Tuning an antibody Fv against 2-oxoglutarate carboxylase

The target is the large subunit of a bacterial 2-oxoglutarate carboxylase.

Target sequence, possibly a single domain: MSEIIVAPMPGKVIKILVNVGDQVKEDDEIMILEAMKMENSIFCTATGPIQEIRIKEGDSVNTDQALFVLG

Starting Fv, numbered sequentially along each chain: VH: EVQLVQSGAEVKKPGASVKVSCKASGYTFTDYAMHWVRQAPGQGLEWIGGIIVIFGVPYYRRKFQGRVTMTADTSTSTVYMELSSLRSEDTAVYYCARHADYDDVPLYGLGYWGQGTLVTVSS VL: DVQVTQSPSSLSASVGDRVTITCRSSQSLLSFLGYQLLSWYLHKPGKAPQLLIYDASKRASGVPDRFSGSGSGTDFTLTISSLQPEDFATYYCLQGDPYRNTFGQGTKVEIK

In silico complex, binder last:
Amino acid sequence: MSEIIVAPMPGKVIKILVNVGDQVKEDDEIMILEAMKMENSIFCTATGPIQEIRIKEGDSVNTDQALFVLG
Amino acid sequence: EVQLVQSGAEVKKPGASVKVSCKASGYTFTDYAMHWVRQAPGQGLEWIGGIIVIFGVPYYRRKFQGRVTMTADTSTSTVYMELSSLRSEDTAVYYCARHADYDDVPLYGLGYWGQGTLVTVSS
Amino acid sequence: DVQVTQSPSSLSASVGDRVTITCRSSQSLLSFLGYQLLSWYLHKPGKAPQLLIYDASKRASGVPDRFSGSGSGTDFTLTISSLQPEDFATYYCLQGDPYRNTFGQGTKVEIK
Repeated sequence: MSEIIVAPMPGKVIKILVNVGDQVKEDDEIMILEAMKMENSIFCTATGPIQEIRIKEGDSVNTDQALFVLG
Repeated sequence: EVQLVQSGAEVKKPGASVKVSCKASGYTFTDYAMHWVRQAPGQGLEWIGGIIVIFGVPYYRRKFQGRVTMTADTSTSTVYMELSSLRSEDTAVYYCARHADYDDVPLYGLGYWGQGTLVTVSS
Repeated sequence: DVQVTQSPSSLSASVGDRVTITCRSSQSLLSFLGYQLLSWYLHKPGKAPQLLIYDASKRASGVPDRFSGSGSGTDFTLTISSLQPEDFATYYCLQGDPYRNTFGQGTKVEIK
């Protein structure tokens, strides 16, 4: 069973801070999202290895859109 | 023109909860996040957390995670901060604050502040 | 968490003195959009804090020219070029992105 990390708000992906295969922990900073003219740090909500990254820098995302899959 | 008006002083016993309100006026409420900052007697300023009003997304300093809840009511343009399991060290003046809006750089600086709410926790 | 260390903790000065306060961050505060996520505040007892400097060096509306900010990355400085009677207060830096806000511990500027 995989864990899915979703976008907490709509915005534009500025920077992805992790790679597939990285071991991440809850509260690790994993992405920067531009929303409301601000850079919003997106923190990991689960612990495990990054299995998949479903977005690219420059993408627009919507609330609850899947961003990362953890193993 | 921008005004942040907070609820009145509170006196609480240890273990109780307090809910402080911050009513905003003079701007489009949903365009900005609202932050909460406190100062205990003889201490420096301490950031507690904030809420991204339009999305209802709160974010808290880790120290307060599990004890604080921030909510927004867009119909009354009011943000609330509730702090539970109160201790004597939670005695402080609590401020709400909003970012200043400088043309192309709205990311910076808490430019507008409420008048402060004294919360006293004593047995 | 980003850690922010402010120095000195207090200082004594006379009207007309030049005052310098520093703020150091454990991580670079340069944002990906090119802004320095560092601001400076003045705080007096019984009053709300007042924003002085944003984006490390930009003066907020209504703030006198004697206040200036400088620095980038991890090291930042607030300078008061000629201290006035109303400037005796406690000064704070704040590093601030939406999810990681930290005040420095403050610098109290007292009358010598």

Every structure here is a prediction, and every judgment about binding is drawn from those models rather than from measurement.

Round 1 makes two swaps, VL Phe32→Gln in CDR-L1 and VL Pro98→His in CDR-L3, and the pair is expected to hurt. In the starting design, our first baseline, VL Phe32 lies against target Ile14, Lys15 and Ile32 and makes a backbone hydrogen bond to target Glu39. VL Pro98 rests on target Glu39 and Asn40. The variant cannot be placed reliably, so we cannot see which contacts fail, and the baseline stays.

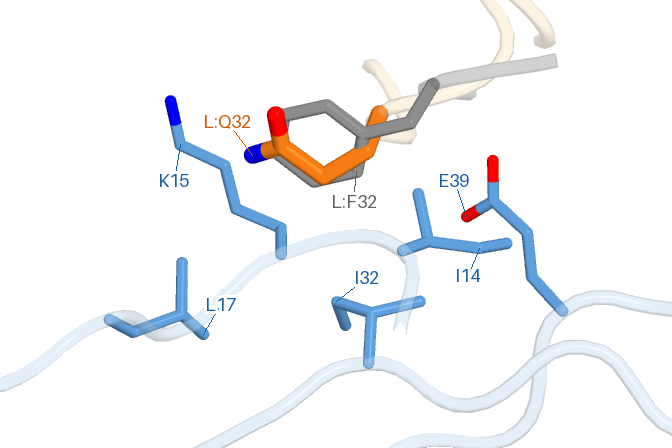
VL Phe32→Gln near target Ile14, Lys15 and Ile32, with the old side chain gray, the new one orange and target residues blue. Only one of the repeated predictions is pictured each time, with dashes for its possible hydrogen bonds; only those that persist from model to model count as bonds in the text.

Round 2 combines VL Ser31→Asn, Phe32→Glu, Leu33→Arg and Pro98→Arg, and is predicted to be very harmful. The baseline CDR-L1 converges on target Glu39, hydrogen bonding to it through VL Ser31 and the backbone of the next two residues, while VL Leu33 also covers target Ile14 and Glu34. No dependable pose emerges. Changing so much around one glutamate may disturb its hydrogen bonds, but no single swap can be blamed, and none is kept.

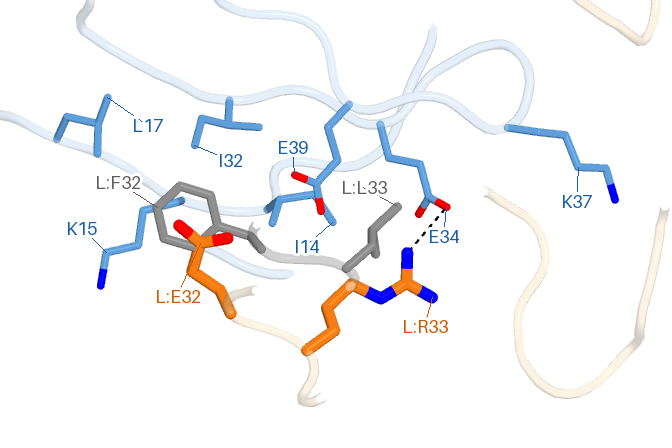
VL Phe32→Glu and Leu33→Arg beside target Ile14, Lys15, Glu34 and Glu39.

Round 3 tries VH Phe55→Leu and Leu107→Asp with VL Ser31→Thr and Arg100→Asn, a set expected to hurt badly. VH Phe55 in CDR-H2 sits on target Met9 and Pro10, VH Leu107 in CDR-H3 on target Lys37 and Met38, and VL Arg100 in CDR-L3 on target Phe43. Shorter or more polar side chains plausibly give up that packing, and threonine adds a branch beside target Glu39. The new pose is too uncertain to check, and the set is dropped.

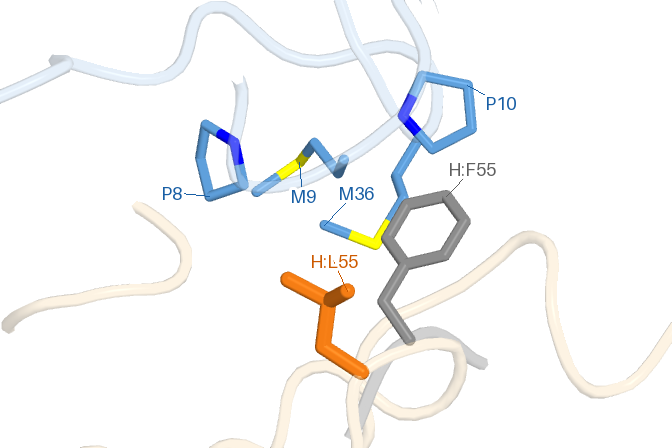
VH Phe55→Leu with target Pro8, Met9, Pro10 and Met36.

In round 4, VH Phe55→Trp and VL Arg100→Trp are predicted to be strongly harmful. Both positions face hydrophobic groups, target Met9 and Pro10 for the first and target Phe43 for the second, yet the variant finds no convincing placement. The indoles may be too bulky, or the arginine's charge may matter. The starting design stands.

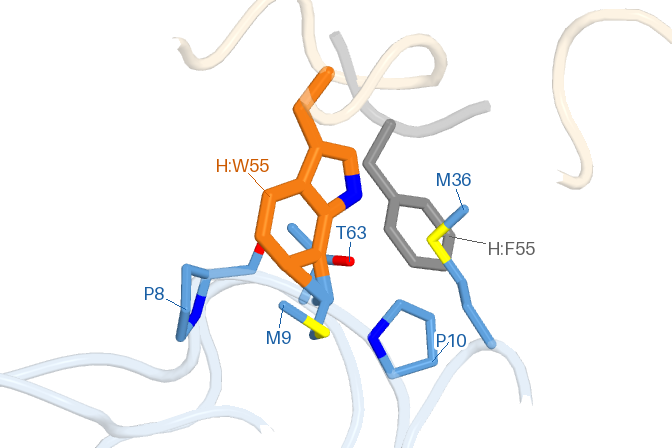
VH Phe55→Trp among target Met9, Pro10, Met36 and Thr63.

Round 5 brings VH Pro106→Trp together with VL Ser31→Arg, Phe32→Arg and Leu33→Arg, and is expected to hurt. VH Pro106 in CDR-H3 originally leans on target Lys37, and the VL residues hold target Glu39. Arginines might seem to suit a glutamate, but target Lys15 and Lys37 are also nearby, so crowding or repulsion could outweigh the attraction. Without a trustworthy pose that is conjecture, and the swaps are discarded.

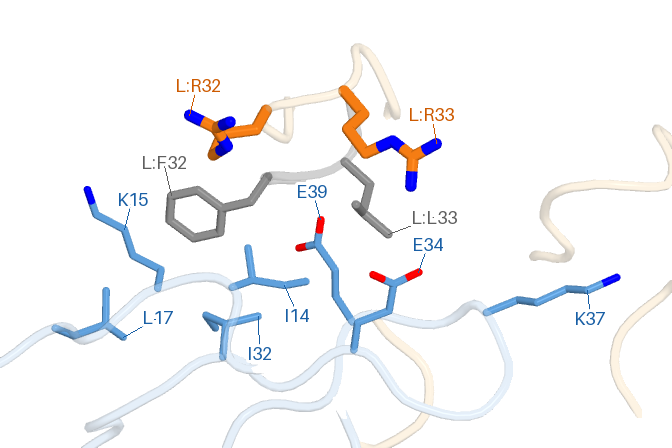
VL Phe32→Arg and Leu33→Arg, laid onto the earlier design's pose, with target Lys15, Glu34, Lys37 and Glu39.

Round 6 pairs VH Pro106→Glu with VL Phe32→Trp and is predicted to be harmless, though no improvement. The tryptophan keeps the backbone bond to target Glu39 and the packing on target Lys15 and Ile32, trading target Ile14 for Leu17. The glutamate only grazes target Met36 and Lys37, forming no salt bridge, and VL Tyr99 loses target Phe43. There is evidently room for a larger ring at VL 32, but the baseline is unchanged.

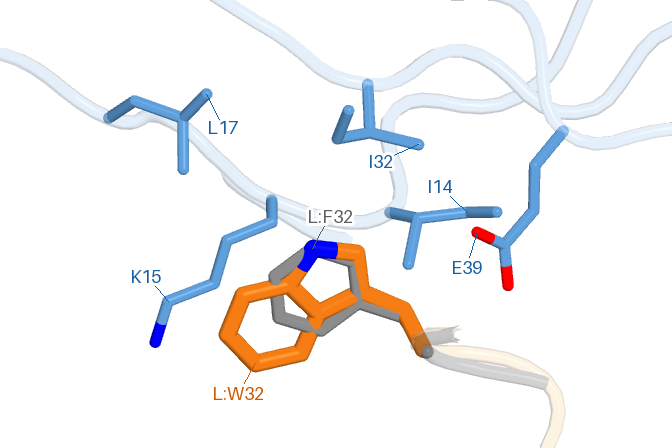
VL Phe32→Trp with target Ile14, Lys15, Leu17 and Ile32.

Round 7, with VL Phe32→Tyr, Leu33→Pro and Tyr99→Gly, is expected to hurt severely. Proline has no amide hydrogen, so it cannot donate a backbone bond to target Glu39 in place of VL Leu33. Glycine removes the CDR-L3 ring that spans target Met9, Asn40, Ser41 and Phe43, and may loosen the loop. Either could explain why the model settles on no clear pose, and nothing is carried forward.

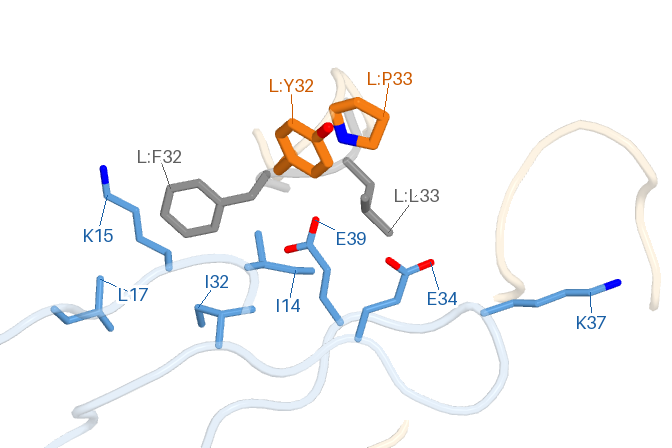
VL Phe32→Tyr and Leu33→Pro, laid onto the earlier design's pose, near target Ile14, Glu34 and Glu39.

Round 8 introduces VH Phe55→Tyr with VL Phe32→Glu and Asp97→Arg, and is predicted to be helpful. VH Tyr55 retains the packing on target Met9 and Pro10. VL Glu32 still lies along target Ile14, Lys15 and Ile32 with its backbone bond intact, so this position does not need a ring, and its charge may complement the lysine. VL Arg97 in CDR-L3 brushes target Glu29, Ile32 and Ser41, where the aspartate only brushed the serine, and may better suit the acidic neighbour. Meanwhile VL Tyr99 leaves target Ser41 and Phe43 and picks up Met38. The contacts single out no cause, and all three swaps enter the baseline.

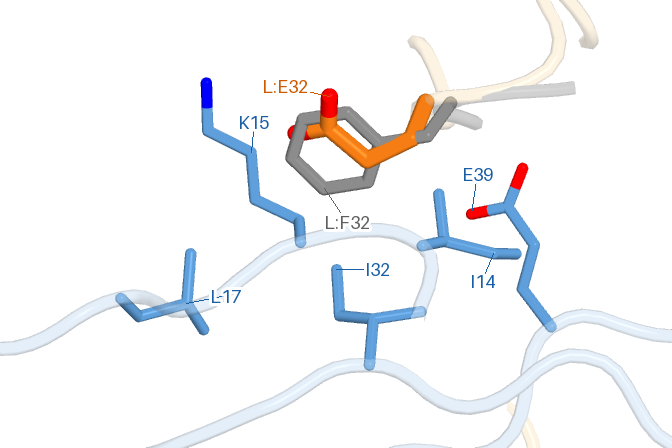
VL Phe32→Glu alongside target Ile14, Lys15, Ile32 and Glu39.

Round 9 tests VH Tyr55→Ile with VL Leu33→Asn, Pro98→Thr and Arg100→Trp, which together are predicted to be very harmful. They remove the ring over target Met9 and Pro10, the leucine against target Ile14, the proline beside target Glu39, and an arginine that now forms a salt bridge with target Asp27. The variant's placement is unreliable, so these losses cannot be weighed separately. We keep the round 8 baseline.

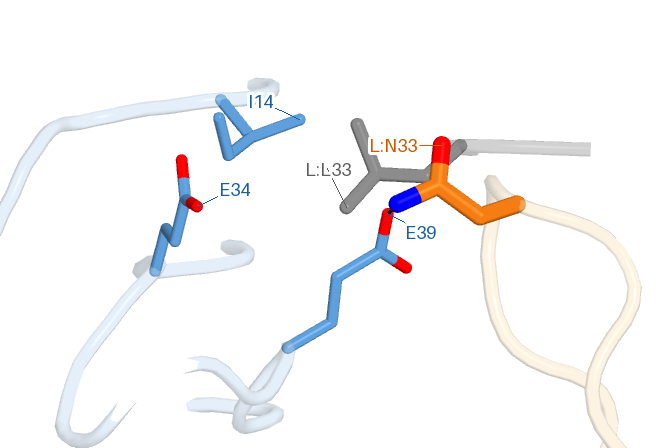
VL Leu33→Asn with target Ile14, Glu34 and Glu39.

In round 10, VH Ile54→Leu and VL Tyr99→Thr are expected to help greatly. VH 54 in CDR-H2 contacts target Met36 with either side chain. The visible change is at VL 99, where a tyrosine resting on target Met38 gives way to a threonine that hydrogen bonds to both the backbone and the side chain of target Ser41. A short hydroxyl side chain seems well matched to this strand, although the swap is not tested alone. VL Leu33 also regains target Glu34, while VH Leu107 loses target Met38. Both swaps join the baseline.

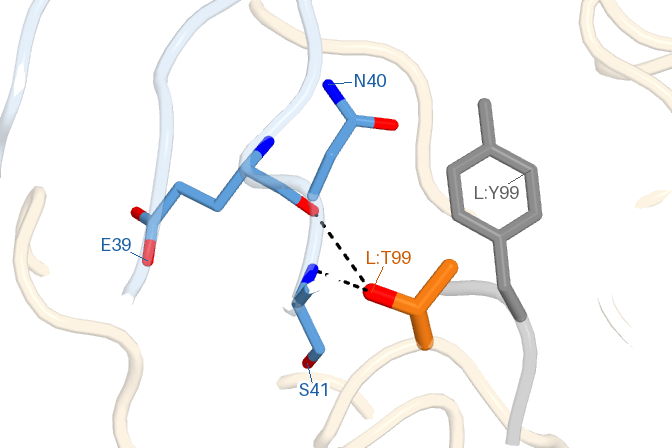
VL Tyr99→Thr with target Glu39, Asn40 and Ser41, the old binder laid onto the new pose.

Round 11 makes VH Leu107→Met and VL Leu33→Arg, and is expected neither to help nor to hurt. The arginine keeps the backbone bond to target Glu39 and gains a salt bridge to target Glu34, but gives up target Ile14 and approaches the like charge of target Lys12. The methionine reaches target Met38 at the cost of the leucine's packing and main-chain hydrogen bond with target Lys37. Gains and losses appear to cancel, and neither swap is adopted.

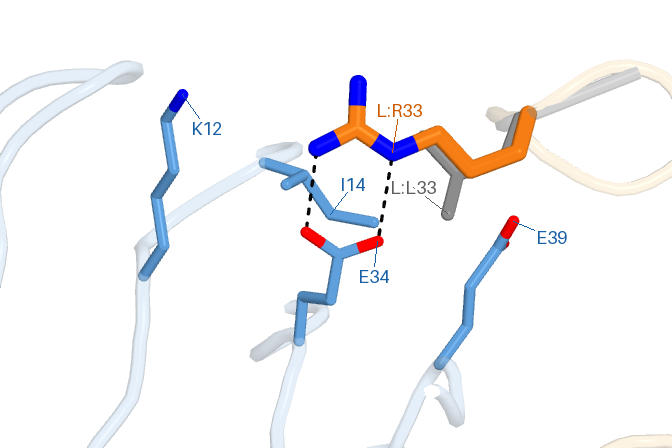
VL Leu33→Arg among target Lys12, Ile14, Glu34 and Glu39.

Round 12 combines VH Val57→Leu and Tyr108→Ile with VL Glu32→Gly, and is predicted to be harmful. Glycine preserves the backbone bond to target Glu39 but leaves target Ile14, Lys15 and Ile32 without that side chain, a likely cost. VH Leu57 adds target Met9 to its contact with Pro8, while VH Ile108 loses the tyrosine's faint touch on target Met38 and Glu39. Elsewhere VH Tyr59 comes off target Phe43, and VL Thr99 loses its bond to the target Ser41 side chain. The baseline holds.

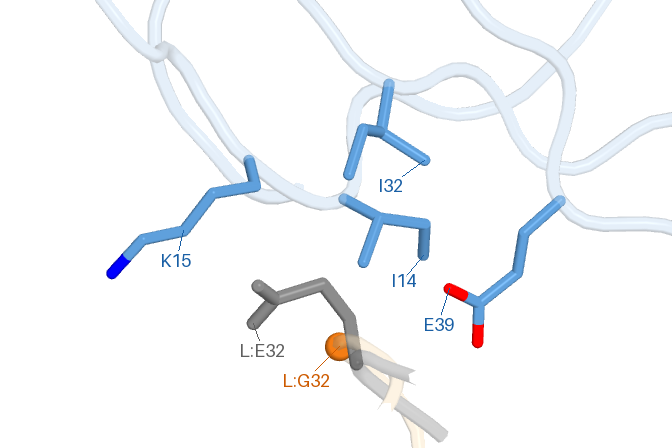
VL Glu32→Gly with target Ile14, Lys15, Ile32 and Glu39.

Round 13 takes VH Pro58→Thr, Pro106→Ile and Tyr108→Glu with VL Pro98→Thr, and the set is expected to help. VH Ile106 packs against target Glu39, where the proline had only skimmed target Lys37. VH Thr58 and Glu108 make no lasting contact, and VL Thr98 exchanges packing on target Glu29 and Phe43 for a glancing touch on Ser41. Around them, VH Ala33 gains target Met38, VH Val57 gains target Met9, and VH Asp103 makes a backbone hydrogen bond to target Lys37. Replacing the prolines may let the loops settle differently, but no swap is isolated. All four pass into the baseline.

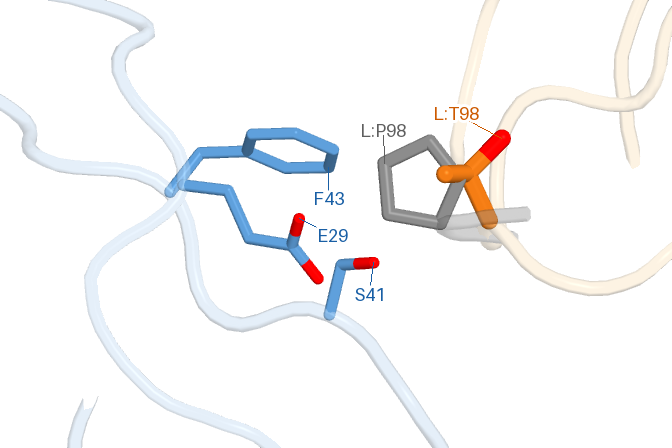
VL Pro98→Thr near target Glu29, Ser41 and Phe43.

In round 14, VH Ile106→Met with VL Ser31→Asn and Arg100→Ile is predicted to be harmful. VL Asn31 touches target Glu39 without the serine's hydrogen bond, and VH Met106 shifts from that glutamate to target Met38. VL Ile100 still covers target Phe43 but cannot form the salt bridge to target Asp27, whose backbone also loses its bond from VH Arg62. CDR-L1 packing thins as well. Simple contact seems a poor substitute for these polar interactions, and the swaps are left behind.

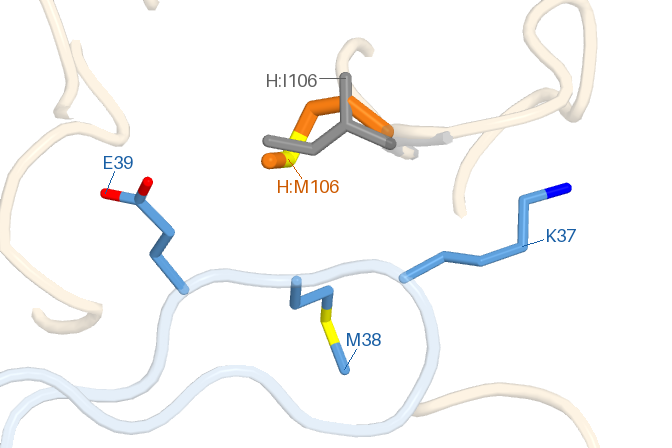
VH Ile106→Met beside target Lys37, Met38 and Glu39.

Round 15 pairs VH Asp31→Asn in CDR-H1 with VH Tyr55→Asn and is expected to hurt badly. VH 31 hardly reaches target Met36 in either form. VH Tyr55, however, covers target Met9, Pro10 and Met36, whereas asparagine makes only fleeting contact with target Pro8 and Met9. Uncovering this hydrophobic patch is the likelier cause, though the lost charge at VH 31 could contribute. Neither swap is kept.

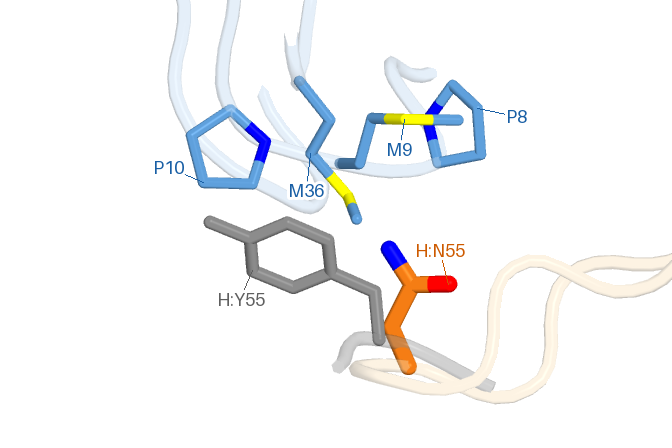
VH Tyr55→Asn with target Pro8, Met9, Pro10 and Met36.

The best design is therefore the round 13 baseline, which has a confidently modelled interface and is predicted to be a far better binder than the start. It carries VH Ile54→Leu, Phe55→Tyr, Pro58→Thr, Pro106→Ile and Tyr108→Glu, with VL Phe32→Glu, Asp97→Arg, Pro98→Thr and Tyr99→Thr.

Final Fv: VH: EVQLVQSGAEVKKPGASVKVSCKASGYTFTDYAMHWVRQAPGQGLEWIGGIIVLYGVTYYRRKFQGRVTMTADTSTSTVYMELSSLRSEDTAVYYCARHADYDDVILEGLGYWGQGTLVTVSS VL: DVQVTQSPSSLSASVGDRVTITCRSSQSLLSELGYQLLSWYLHKPGKAPQLLIYDASKRASGVPDRFSGSGSGTDFTLTISSLQPEDFATYYCLQGRTTRNTFGQGTKVEIK

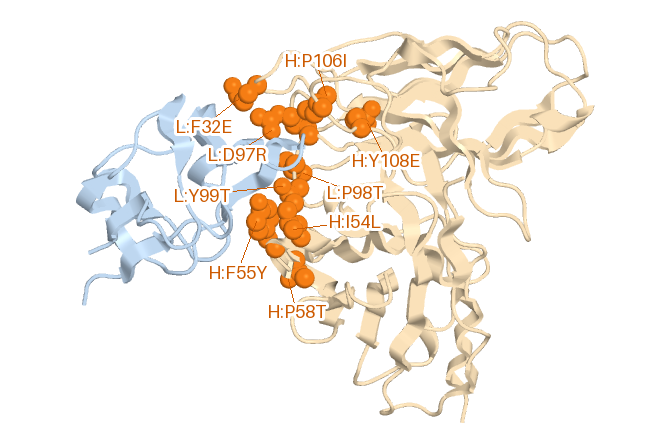
The whole final complex, with the target pale blue, the binder pale orange and side chains that differ from the start as orange spheres.

Against this target, the predictions favor a hydrophobic cover over its Pro8, Met9, Pro10, Met36 and Met38, supplied by VH Ile52, Leu54, Tyr55 and Val57, with VH Ala33 and His99 on the last methionine. Phenylalanine or tyrosine suits VH 55. In CDR-H3 they favor aliphatic side chains at VH 106 and 107 against target Glu39 and Lys37, with VH Asp101 pairing with that lysine.

The favored polar anchors are VL Ser31 and the CDR-L1 backbone on target Glu39, VL Thr99 and VH Tyr59 on target Ser41, and VL Arg100 and VH Arg62 on target Asp27. VL 32 accepts an aromatic or a glutamate that reaches target Lys15 and Ile32, and VL 33 accommodates leucine or arginine.

The models argue against a nonaromatic residue or tryptophan at VH 55, glycine at VL 32 or 99, proline at VL 33, and replacing VL Ser31 or Arg100. Because every round changes several residues at once, these preferences are inferred from combinations, and they are firmest where a modelled contact visibly disappears.